# Mutating an antibody Fv against a general stress protein

A protein surface crowded with charges is a difficult thing to grip, because each charged group that a binder buries gives up water and needs a partner in return. The site considered here mixes carboxylates and lysines with aromatic side chains, spread over helices, strands and loops. It belongs to a general stress protein containing an FMN-binding split barrel domain, and the sequence may cover just one domain.

Target sequence: MNQKESYNKLFELIEKNDIAMMTTIQDSKLVSRPMSYQDVDTSGDIWFMSTRTEKTEEIEKDNRVNLSFANKGYVSISGNAFIVNDNDKIKEYWSKGIEAFLKTNPEDPNVVLIKVVPESAEYWATDESVKTVVEGIKSLFSKEKGNREDSSLNESLNLK

Starting Fv: VH: EVQLQQSGAELVRPGALVKLSCKASGFTIILFYIHWVKQRPEQGLEWIGWIDTVERETIYDPRFRGKASITADTSSNTAYLQLSSLTSEDAAVYYCATSRRRNPGQLDYWGQGTTLTVSA VL: DIQMTQSPSSLFASLGGKVTITCKASQDISKELAWFQHKPGKGPRLLIHYSSLLLPGIPSRFSGSGSGRDYSFSISNLEPEDIATYYCLQVYKGYTFGGGTKLEIK

Structure prediction before any mutation:
Amino acid sequence: MNQKESYNKLFELIEKNDIAMMTTIQDSKLVSRPMSYQDVDTSGDIWFMSTRTEKTEEIEKDNRVNLSFANKGYVSISGNAFIVNDNDKIKEYWSKGIEAFLKTNPEDPNVVLIKVVPESAEYWATDESVKTVVEGIKSLFSKEKGNREDSSLNESLNLK
Amino acid sequence: EVQLQQSGAELVRPGALVKLSCKASGFTIILFYIHWVKQRPEQGLEWIGWIDTVERETIYDPRFRGKASITADTSSNTAYLQLSSLTSEDAAVYYCATSRRRNPGQLDYWGQGTTLTVSA
Amino acid sequence: DIQMTQSPSSLFASLGGKVTITCKASQDISKELAWFQHKPGKGPRLLIHYSSLLLPGIPSRFSGSGSGRDYSFSISNLEPEDIATYYCLQVYKGYTFGGGTKLEIK
């Protein structure tokens, strides 16, 4: 499978899921929560919309993250998260669903985006005719620092 | 960098079949729904239908069922609109457009259009 | 099937002026309405989605408002580049364009 086919399969599996588990670093521990992604853009970066919380502060301290998707296939993505204050992109991604979920408007200064830049990924297809496939994807070298970003996430251990 | 490049103008006879193409560059079509839109001279825009490039499902406006067939080929990063049993009412400019799965109603990227002429 | 009634079908206006275009849906569409600019020889350009939210790079002299069944689109400080046909599109259930409004500037 060539690199283009692997990227297409990875994105196909991501697009079959509404929810990712995002793992971040909090005081030397790995902490995970469910997050609803908004977009996989044309560069392969993965976007989330949230409000500012304690978790966005953790990302600003150490921006290494893992994303996992586990519906209709399995995906694990390692990369770096960045808090993005871009009012134009917030409006672009806005929808009735996000308005209902966040119970606010796109002009709320507490609304932010989280951009995850993938460095590597592995995926496993669940088609009975296809065995588990593991493939690493490097998109960038490690960055010397992360960008500032803010989001509203459900901070509880409930698995939304 | 993101572009939808449509095939060139077509001149076809009544009753014929034509297949128009829409090639994406700078992104993979599996991230998008691909829409087709018709514009006749002195008439407005008409939504024809769309394809979910991941689930391979199509939806058509009722006015185009039996007339239009939308397909996609992810290996060539290209979507297609096939029009059958052509009449003078099918003479139009046809556009492809994209929308994202999370915002399927937001048709943000558009092709340049393909002119279809139907002559006797 | 949702019908969209766009008014007026054509407009004439002066440079620097303001115009307003309306779209009325046959049922409540919950702000799921977009506005497009269409110039000959080019694909349509999305200006506004979700009734009032400008896309990146769209000048603030374009605006939209409305809810339920009644929606408005306005252009202030008209410029020569605004000569175009404008369309609403409902995306609440299926996809239905309004009839279009041809804008000319004197």

All structures and binding outcomes below are computed, and none has been checked by experiment. Numbering is sequential along each chain and follows no antibody scheme. Binder residues are labelled heavy or light; unlabelled residues belong to the target.

## Heavy G26A, F27A and L107F

On the computed evidence, heavy G26A, F27A and L107F together are a gain for binding, and all are carried forward. In CDR-H1, heavy Ala27 rests against Thr42 as the phenylalanine did, while heavy Ala26 grazes Lys143 as well as Thr42. Heavy position 107 has no lasting contact before or after. Heavy Asp108 is no longer close to Glu92, which may ease repulsion, but no single mutation can take the credit.

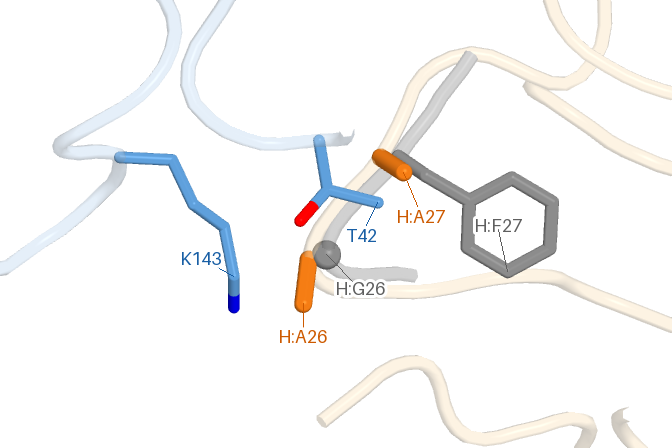
Heavy F27A and G26A beside Thr42 and Lys143, with old side chains gray, new ones orange and target residues blue. In every panel, a dashed line is a polar contact in that particular model; the text follows the consensus of the predictions, so the two can differ.

## Heavy I30H, F32M and Q106K

Between the best design so far and the heavy I30H, F32M and Q106K mutant, the better predicted binder is the former. Heavy His30 keeps Asn8 and Glu12 but loses the isoleucine's contact with Phe11, and heavy Met32 gives up a faint touch on Thr42. Heavy Lys106 preserves the hydrogen bond to the Glu92 backbone. Heavy Leu31 also trades Val40 for Glu15, so poorer nonpolar packing by CDR-H1 is a plausible cause.

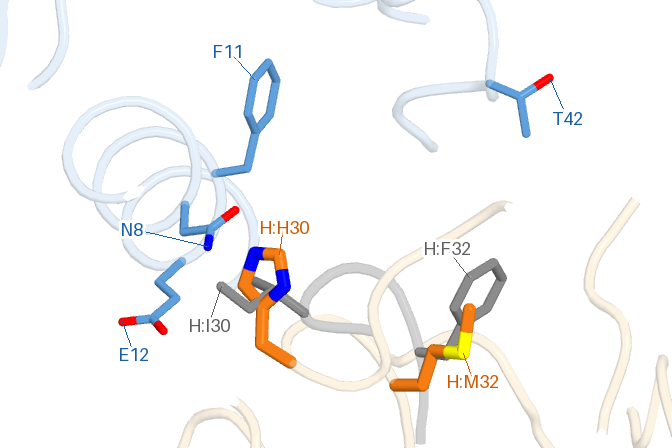
Heavy I30H and F32M with Asn8, Phe11, Glu12 and Thr42.

## Light Y50R

Predicted affinity for the light Y50R mutant goes down. In CDR-L2, the tyrosine lies across Trp94, Ser95, Lys96 and Glu99, hydrogen bonding to the last. Arginine forms a salt bridge with Glu99, but light Ser30 and light Glu32 both lose contact with Lys96. A positive charge next to that lysine may cost more than the bridge returns.

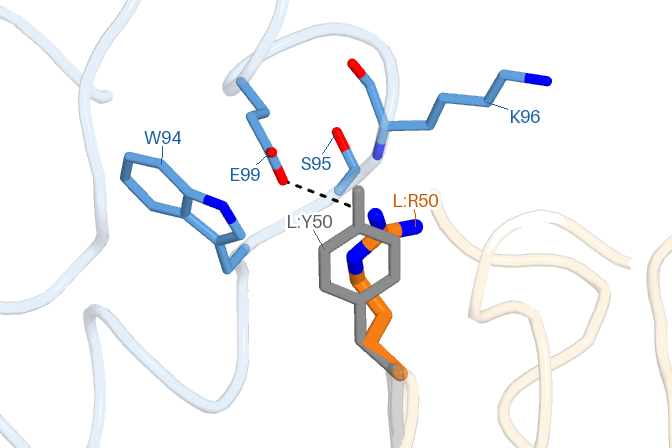
Light Y50R with Trp94, Ser95, Lys96 and Glu99.

## Heavy R100Y

Introducing heavy R100Y sharply decreases predicted affinity. This CDR-H3 arginine forms a salt bridge with Asp39 and a hydrogen bond to the Val40 backbone, whereas tyrosine merely leans on Asp39. Heavy Asp108 also sits near Glu92 again. A neutral ring appears to be a poor substitute for a cation among these carboxylates.

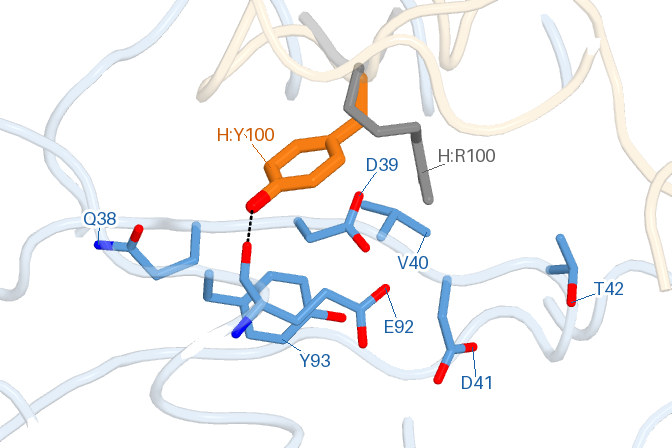
Heavy R100Y with Asp39, Val40, Asp41 and Glu92.

## Heavy N103L

Versus the best design so far, the heavy N103L mutant is predicted to be the stronger binder, and the mutation is kept. The asparagine in CDR-H3 only brushes Glu92, Tyr93 and Trp94, while leucine settles against Asp39 and Tyr93. Heavy Arg100 gains a salt bridge with Glu92, and heavy Leu31 and heavy Phe32 pack against Thr42. Leucine probably suits the aromatic surface of Tyr93 and helps seat the loop.

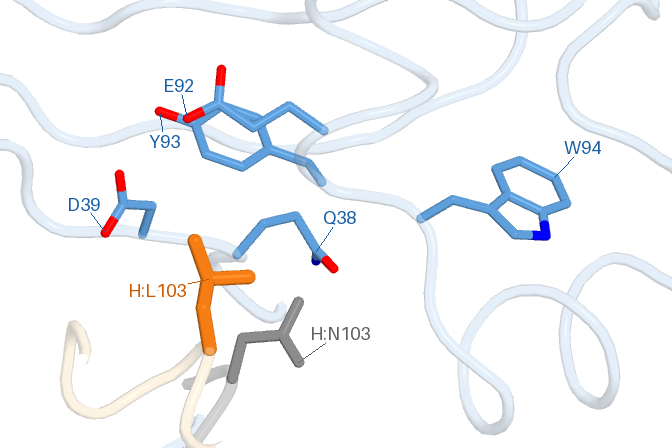
Heavy N103L with Asp39, Glu92, Tyr93 and Trp94.

## Heavy L103E and Q106P

Heavy L103E with Q106P amounts to a predicted loss for binding. Heavy Glu103 leaves Asp39 and Tyr93 to hydrogen bond with Ser95, and heavy Pro106 cannot replace the glutamine's bond to the Glu92 backbone. Heavy Arg100 loses its salt bridges with Asp39 and Glu92. Either the added negative charge or proline's constraint on the loop could be responsible.

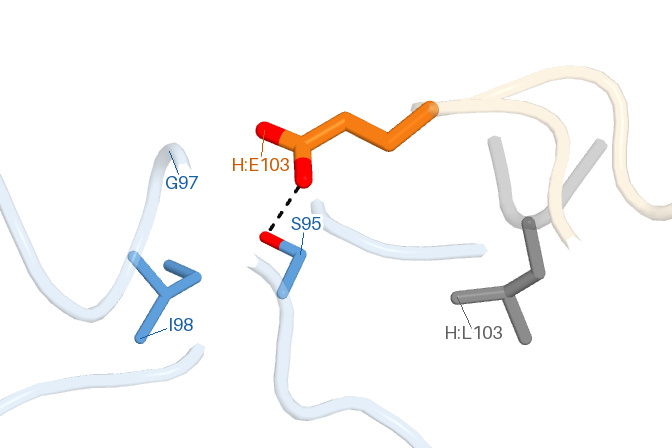
Heavy L103E with Ser95, Gly97 and Ile98, the old binder laid onto the new pose.

## Heavy R100L and R101K with light L54S

When the mutant carrying heavy R100L, heavy R101K and light L54S is set against the best design so far, the prediction favors the latter by a wide margin. Heavy Leu100 still touches Asp39 but bridges neither it nor Glu92, and heavy Lys101 lacks the arginine's salt bridge with Glu15. Light position 54 only skims Lys91 in either form. The whole pose shifts, probably because the charge pairs holding CDR-H3 are gone.

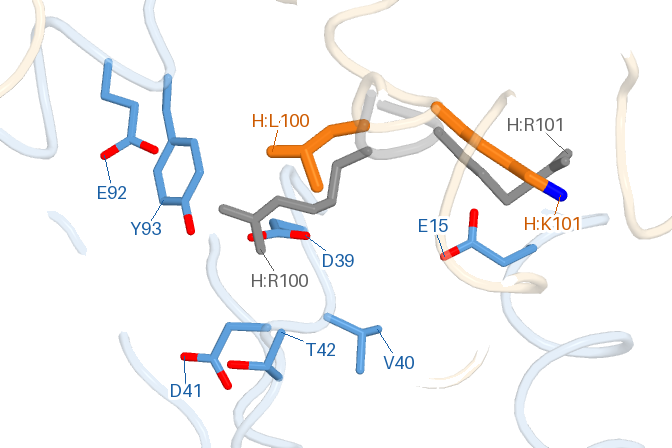
Heavy R100L and R101K with Glu15, Asp39, Asp41 and Glu92.

## Heavy T53L and E57K

Predicted affinity for the heavy T53L and E57K mutant goes up, and both mutations are retained. Neither CDR-H2 position has a steady target contact before or after, so direct contacts do not explain the gain. CDR-H1 does rearrange: heavy Ala27 leaves Thr42, packs against Phe141 and hydrogen bonds through its backbone to Lys4, while heavy Leu31 exchanges Thr42 for Glu15. Altered loop packing or a more positive charge facing an acidic site might contribute.

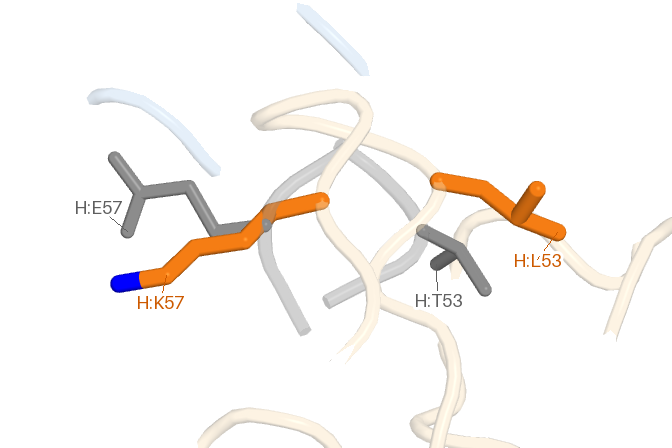
Heavy T53L and E57K, with no target residue close enough to draw.

## Heavy L103M with light K31M and L53V

Introducing heavy L103M with light K31M and L53V lowers predicted affinity. Heavy Met103 keeps the leucine's partners, Asp39 and Tyr93. Light Met31 loses a marginal contact with Glu99, and the shorter light Val53 holds Lys91 but no longer reaches Trp94 or Pro106. That lost nonpolar packing is a reasonable suspect, although no mutant isolates it.

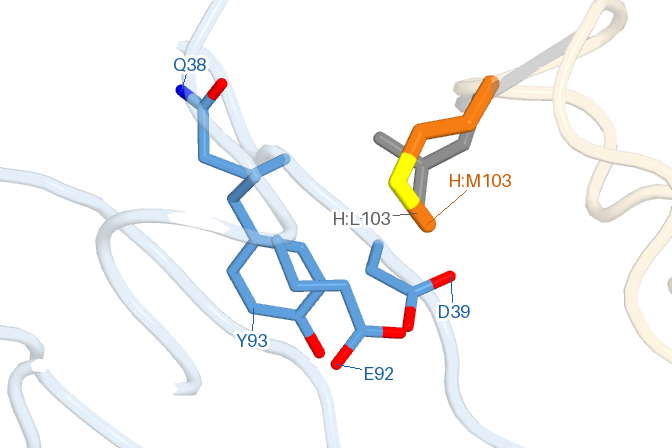
Heavy L103M with Gln38, Asp39, Glu92 and Tyr93.

## Heavy I30R with light Y50T

Compared with the best design so far, the mutant with heavy I30R and light Y50T is expected to be much the weaker binder. Heavy Arg30 retains Asn8 but loses Phe11 and Glu12. Heavy Leu31 also leaves Phe11, and heavy Ala27 leaves Lys4 and Phe141. Light Thr50 keeps only a slight touch on Trp94. Both chains lose contacts, so this mutant alone cannot apportion the cost.

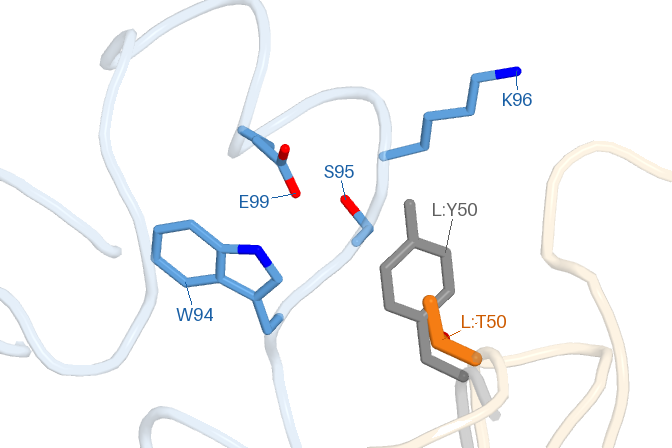
Light Y50T with Trp94, Ser95, Lys96 and Glu99.

## Heavy R101K

In the model, heavy R101K on its own is a loss for binding. Lysine still lies against Glu15, but the salt bridge disappears. Since the charge is unchanged, the position seems to need the reach and geometry of arginine's guanidinium group.

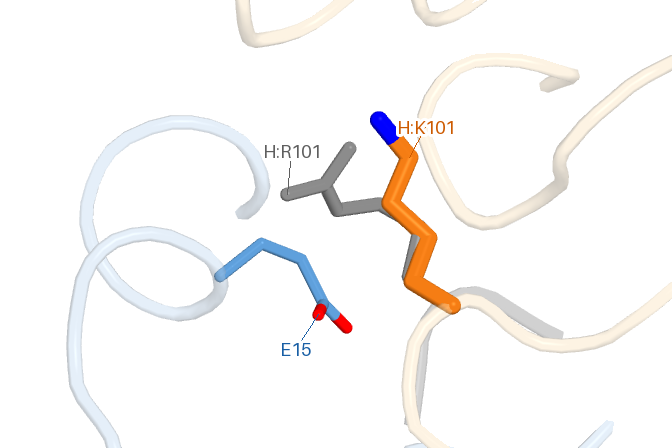
Heavy R101K with Glu15.

## Light Y50N

Of the best design so far and the light Y50N mutant, neither is clearly the better predicted binder, so tyrosine stays. Asparagine gives up the broad packing and the hydrogen bond to Glu99, and only grazes Trp94. Those contacts apparently contribute less than their extent suggests, which points toward heavy I30R as the likelier source of the loss seen alongside light Y50T.

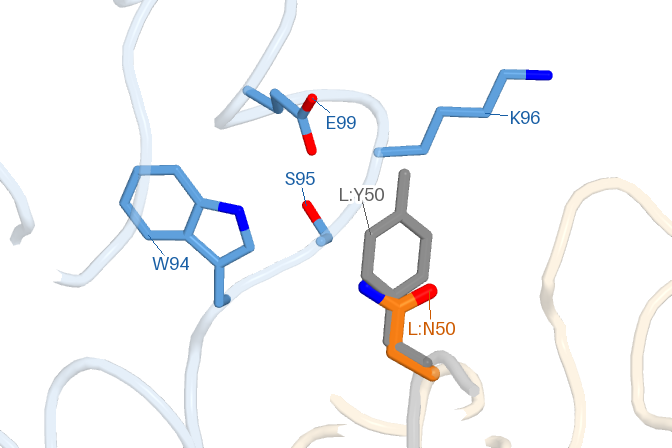
Light Y50N with Trp94, Ser95, Lys96 and Glu99.

## Heavy Y109R

Predicted affinity for the heavy Y109R mutant stays about the same, and the mutation is not adopted. The tyrosine at the end of CDR-H3 rests on Thr42, whereas arginine finds no steady partner. Heavy Asp108 again approaches Glu92. Neither change seems decisive, and an extra arginine brings no evident benefit here.

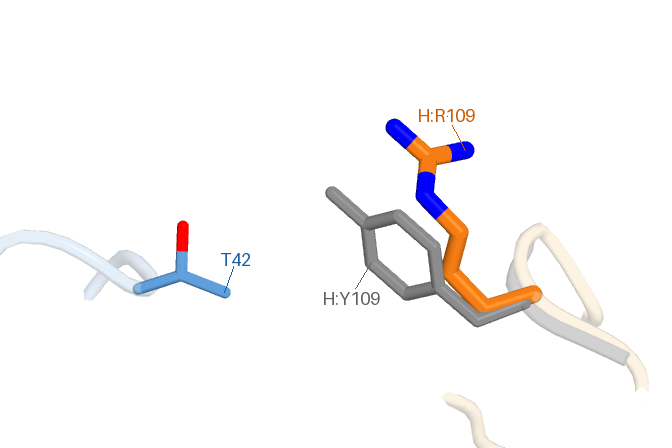
Heavy Y109R with Thr42.

## Heavy A27F and L103G with light V91Y

Introducing heavy A27F and L103G with light V91Y reduces predicted affinity. The restored heavy Phe27 sits on Thr42, without the alanine's Phe141 contact or its backbone hydrogen bonds to Lys4 and Tyr7. Heavy Gly103 has no side chain to offer Asp39 and Tyr93, and light position 91 in CDR-L3 has no steady contact either way. Both heavy mutations undo parts of earlier gains, and either could explain the decline.

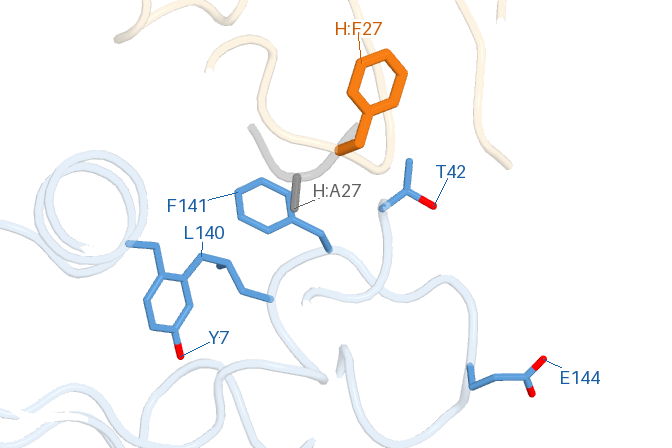
Heavy A27F with Tyr7, Thr42, Leu140 and Phe141.

## Light Y50D

Versus the best design so far, the light Y50D mutant is predicted to be about as good a binder, and tyrosine is again retained. Aspartate loses the ring's contacts and just brushes Ser95. With both asparagine and aspartate tolerated, the arginine penalty at this position more likely reflects a bulky cation near Lys96 than the absence of tyrosine.

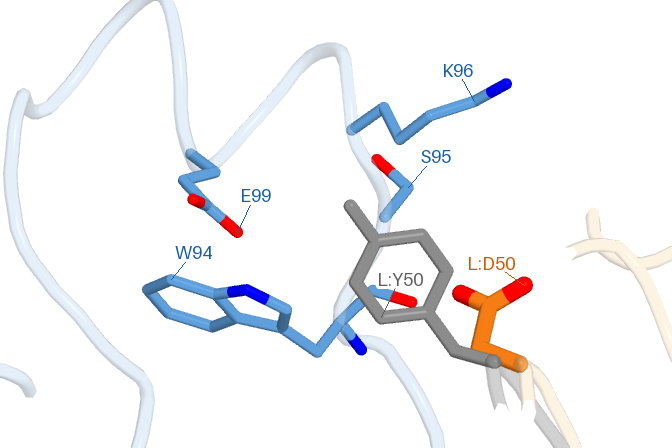
Light Y50D with Trp94, Ser95, Lys96 and Glu99.

## Heavy E55F, R56L and R102H

By the prediction, heavy E55F, R56L and R102H together are a large loss for binding. Heavy Phe55 packs more closely against Lys16, but heavy Leu56 forfeits the salt bridge with Glu12. Heavy His102 hydrogen bonds to Glu15 and Tyr37, yet loses the arginine's bridge with Asp18 and its contact with Asp39. Hydrogen bonds to Lys4 also disappear. The new contacts seem unable to repay the lost charge pairs, although the mutations cannot be separated.

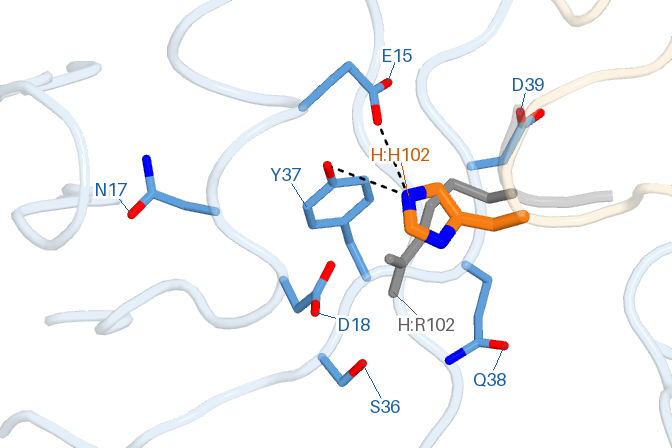
Heavy R102H with Glu15, Asp18, Tyr37 and Asp39.

## The final design

The best design overall carries heavy G26A, F27A, T53L, E57K, N103L and L107F, with the light chain unchanged. It is predicted to bind far better than the starting Fv, and its interface is modelled with confidence.

Final Fv: VH: EVQLQQSGAELVRPGALVKLSCKASAATIILFYIHWVKQRPEQGLEWIGWIDLVERKTIYDPRFRGKASITADTSSNTAYLQLSSLTSEDAAVYYCATSRRRLPGQFDYWGQGTTLTVSA VL: DIQMTQSPSSLFASLGGKVTITCKASQDISKELAWFQHKPGKGPRLLIHYSSLLLPGIPSRFSGSGSGRDYSFSISNLEPEDIATYYCLQVYKGYTFGGGTKLEIK

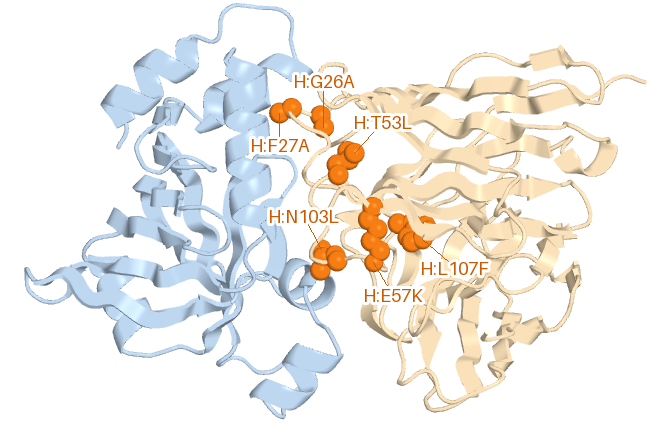
The final complex, with the target pale blue, the binder pale orange and side chains that differ from the start as orange spheres.

## What the target wants from a binder

The predictions favor arginines placed against specific carboxylates. Heavy Arg100 pairs with Asp39 and Glu92, and heavy Arg101 with Glu15; replacing either alone is costly, even with lysine at heavy position 101. Heavy Arg102 at Asp18 and heavy Arg56 at Glu12 fit the same pattern, although they are only changed together.

Around these charges, the predictions favor aliphatic packing, most clearly heavy Leu103 against Tyr93. Evidence from combined mutations also supports heavy Ile30 against Phe11, a small residue at heavy position 27 near Phe141, and light Leu53 against Trp94 and Pro106. Light position 50 is more permissive, accepting tyrosine, asparagine or aspartate.

The changes to avoid, on this computed evidence, are removing the paired arginines, placing arginine beside Lys96, and giving up the nonpolar contacts with Phe11 and Tyr93.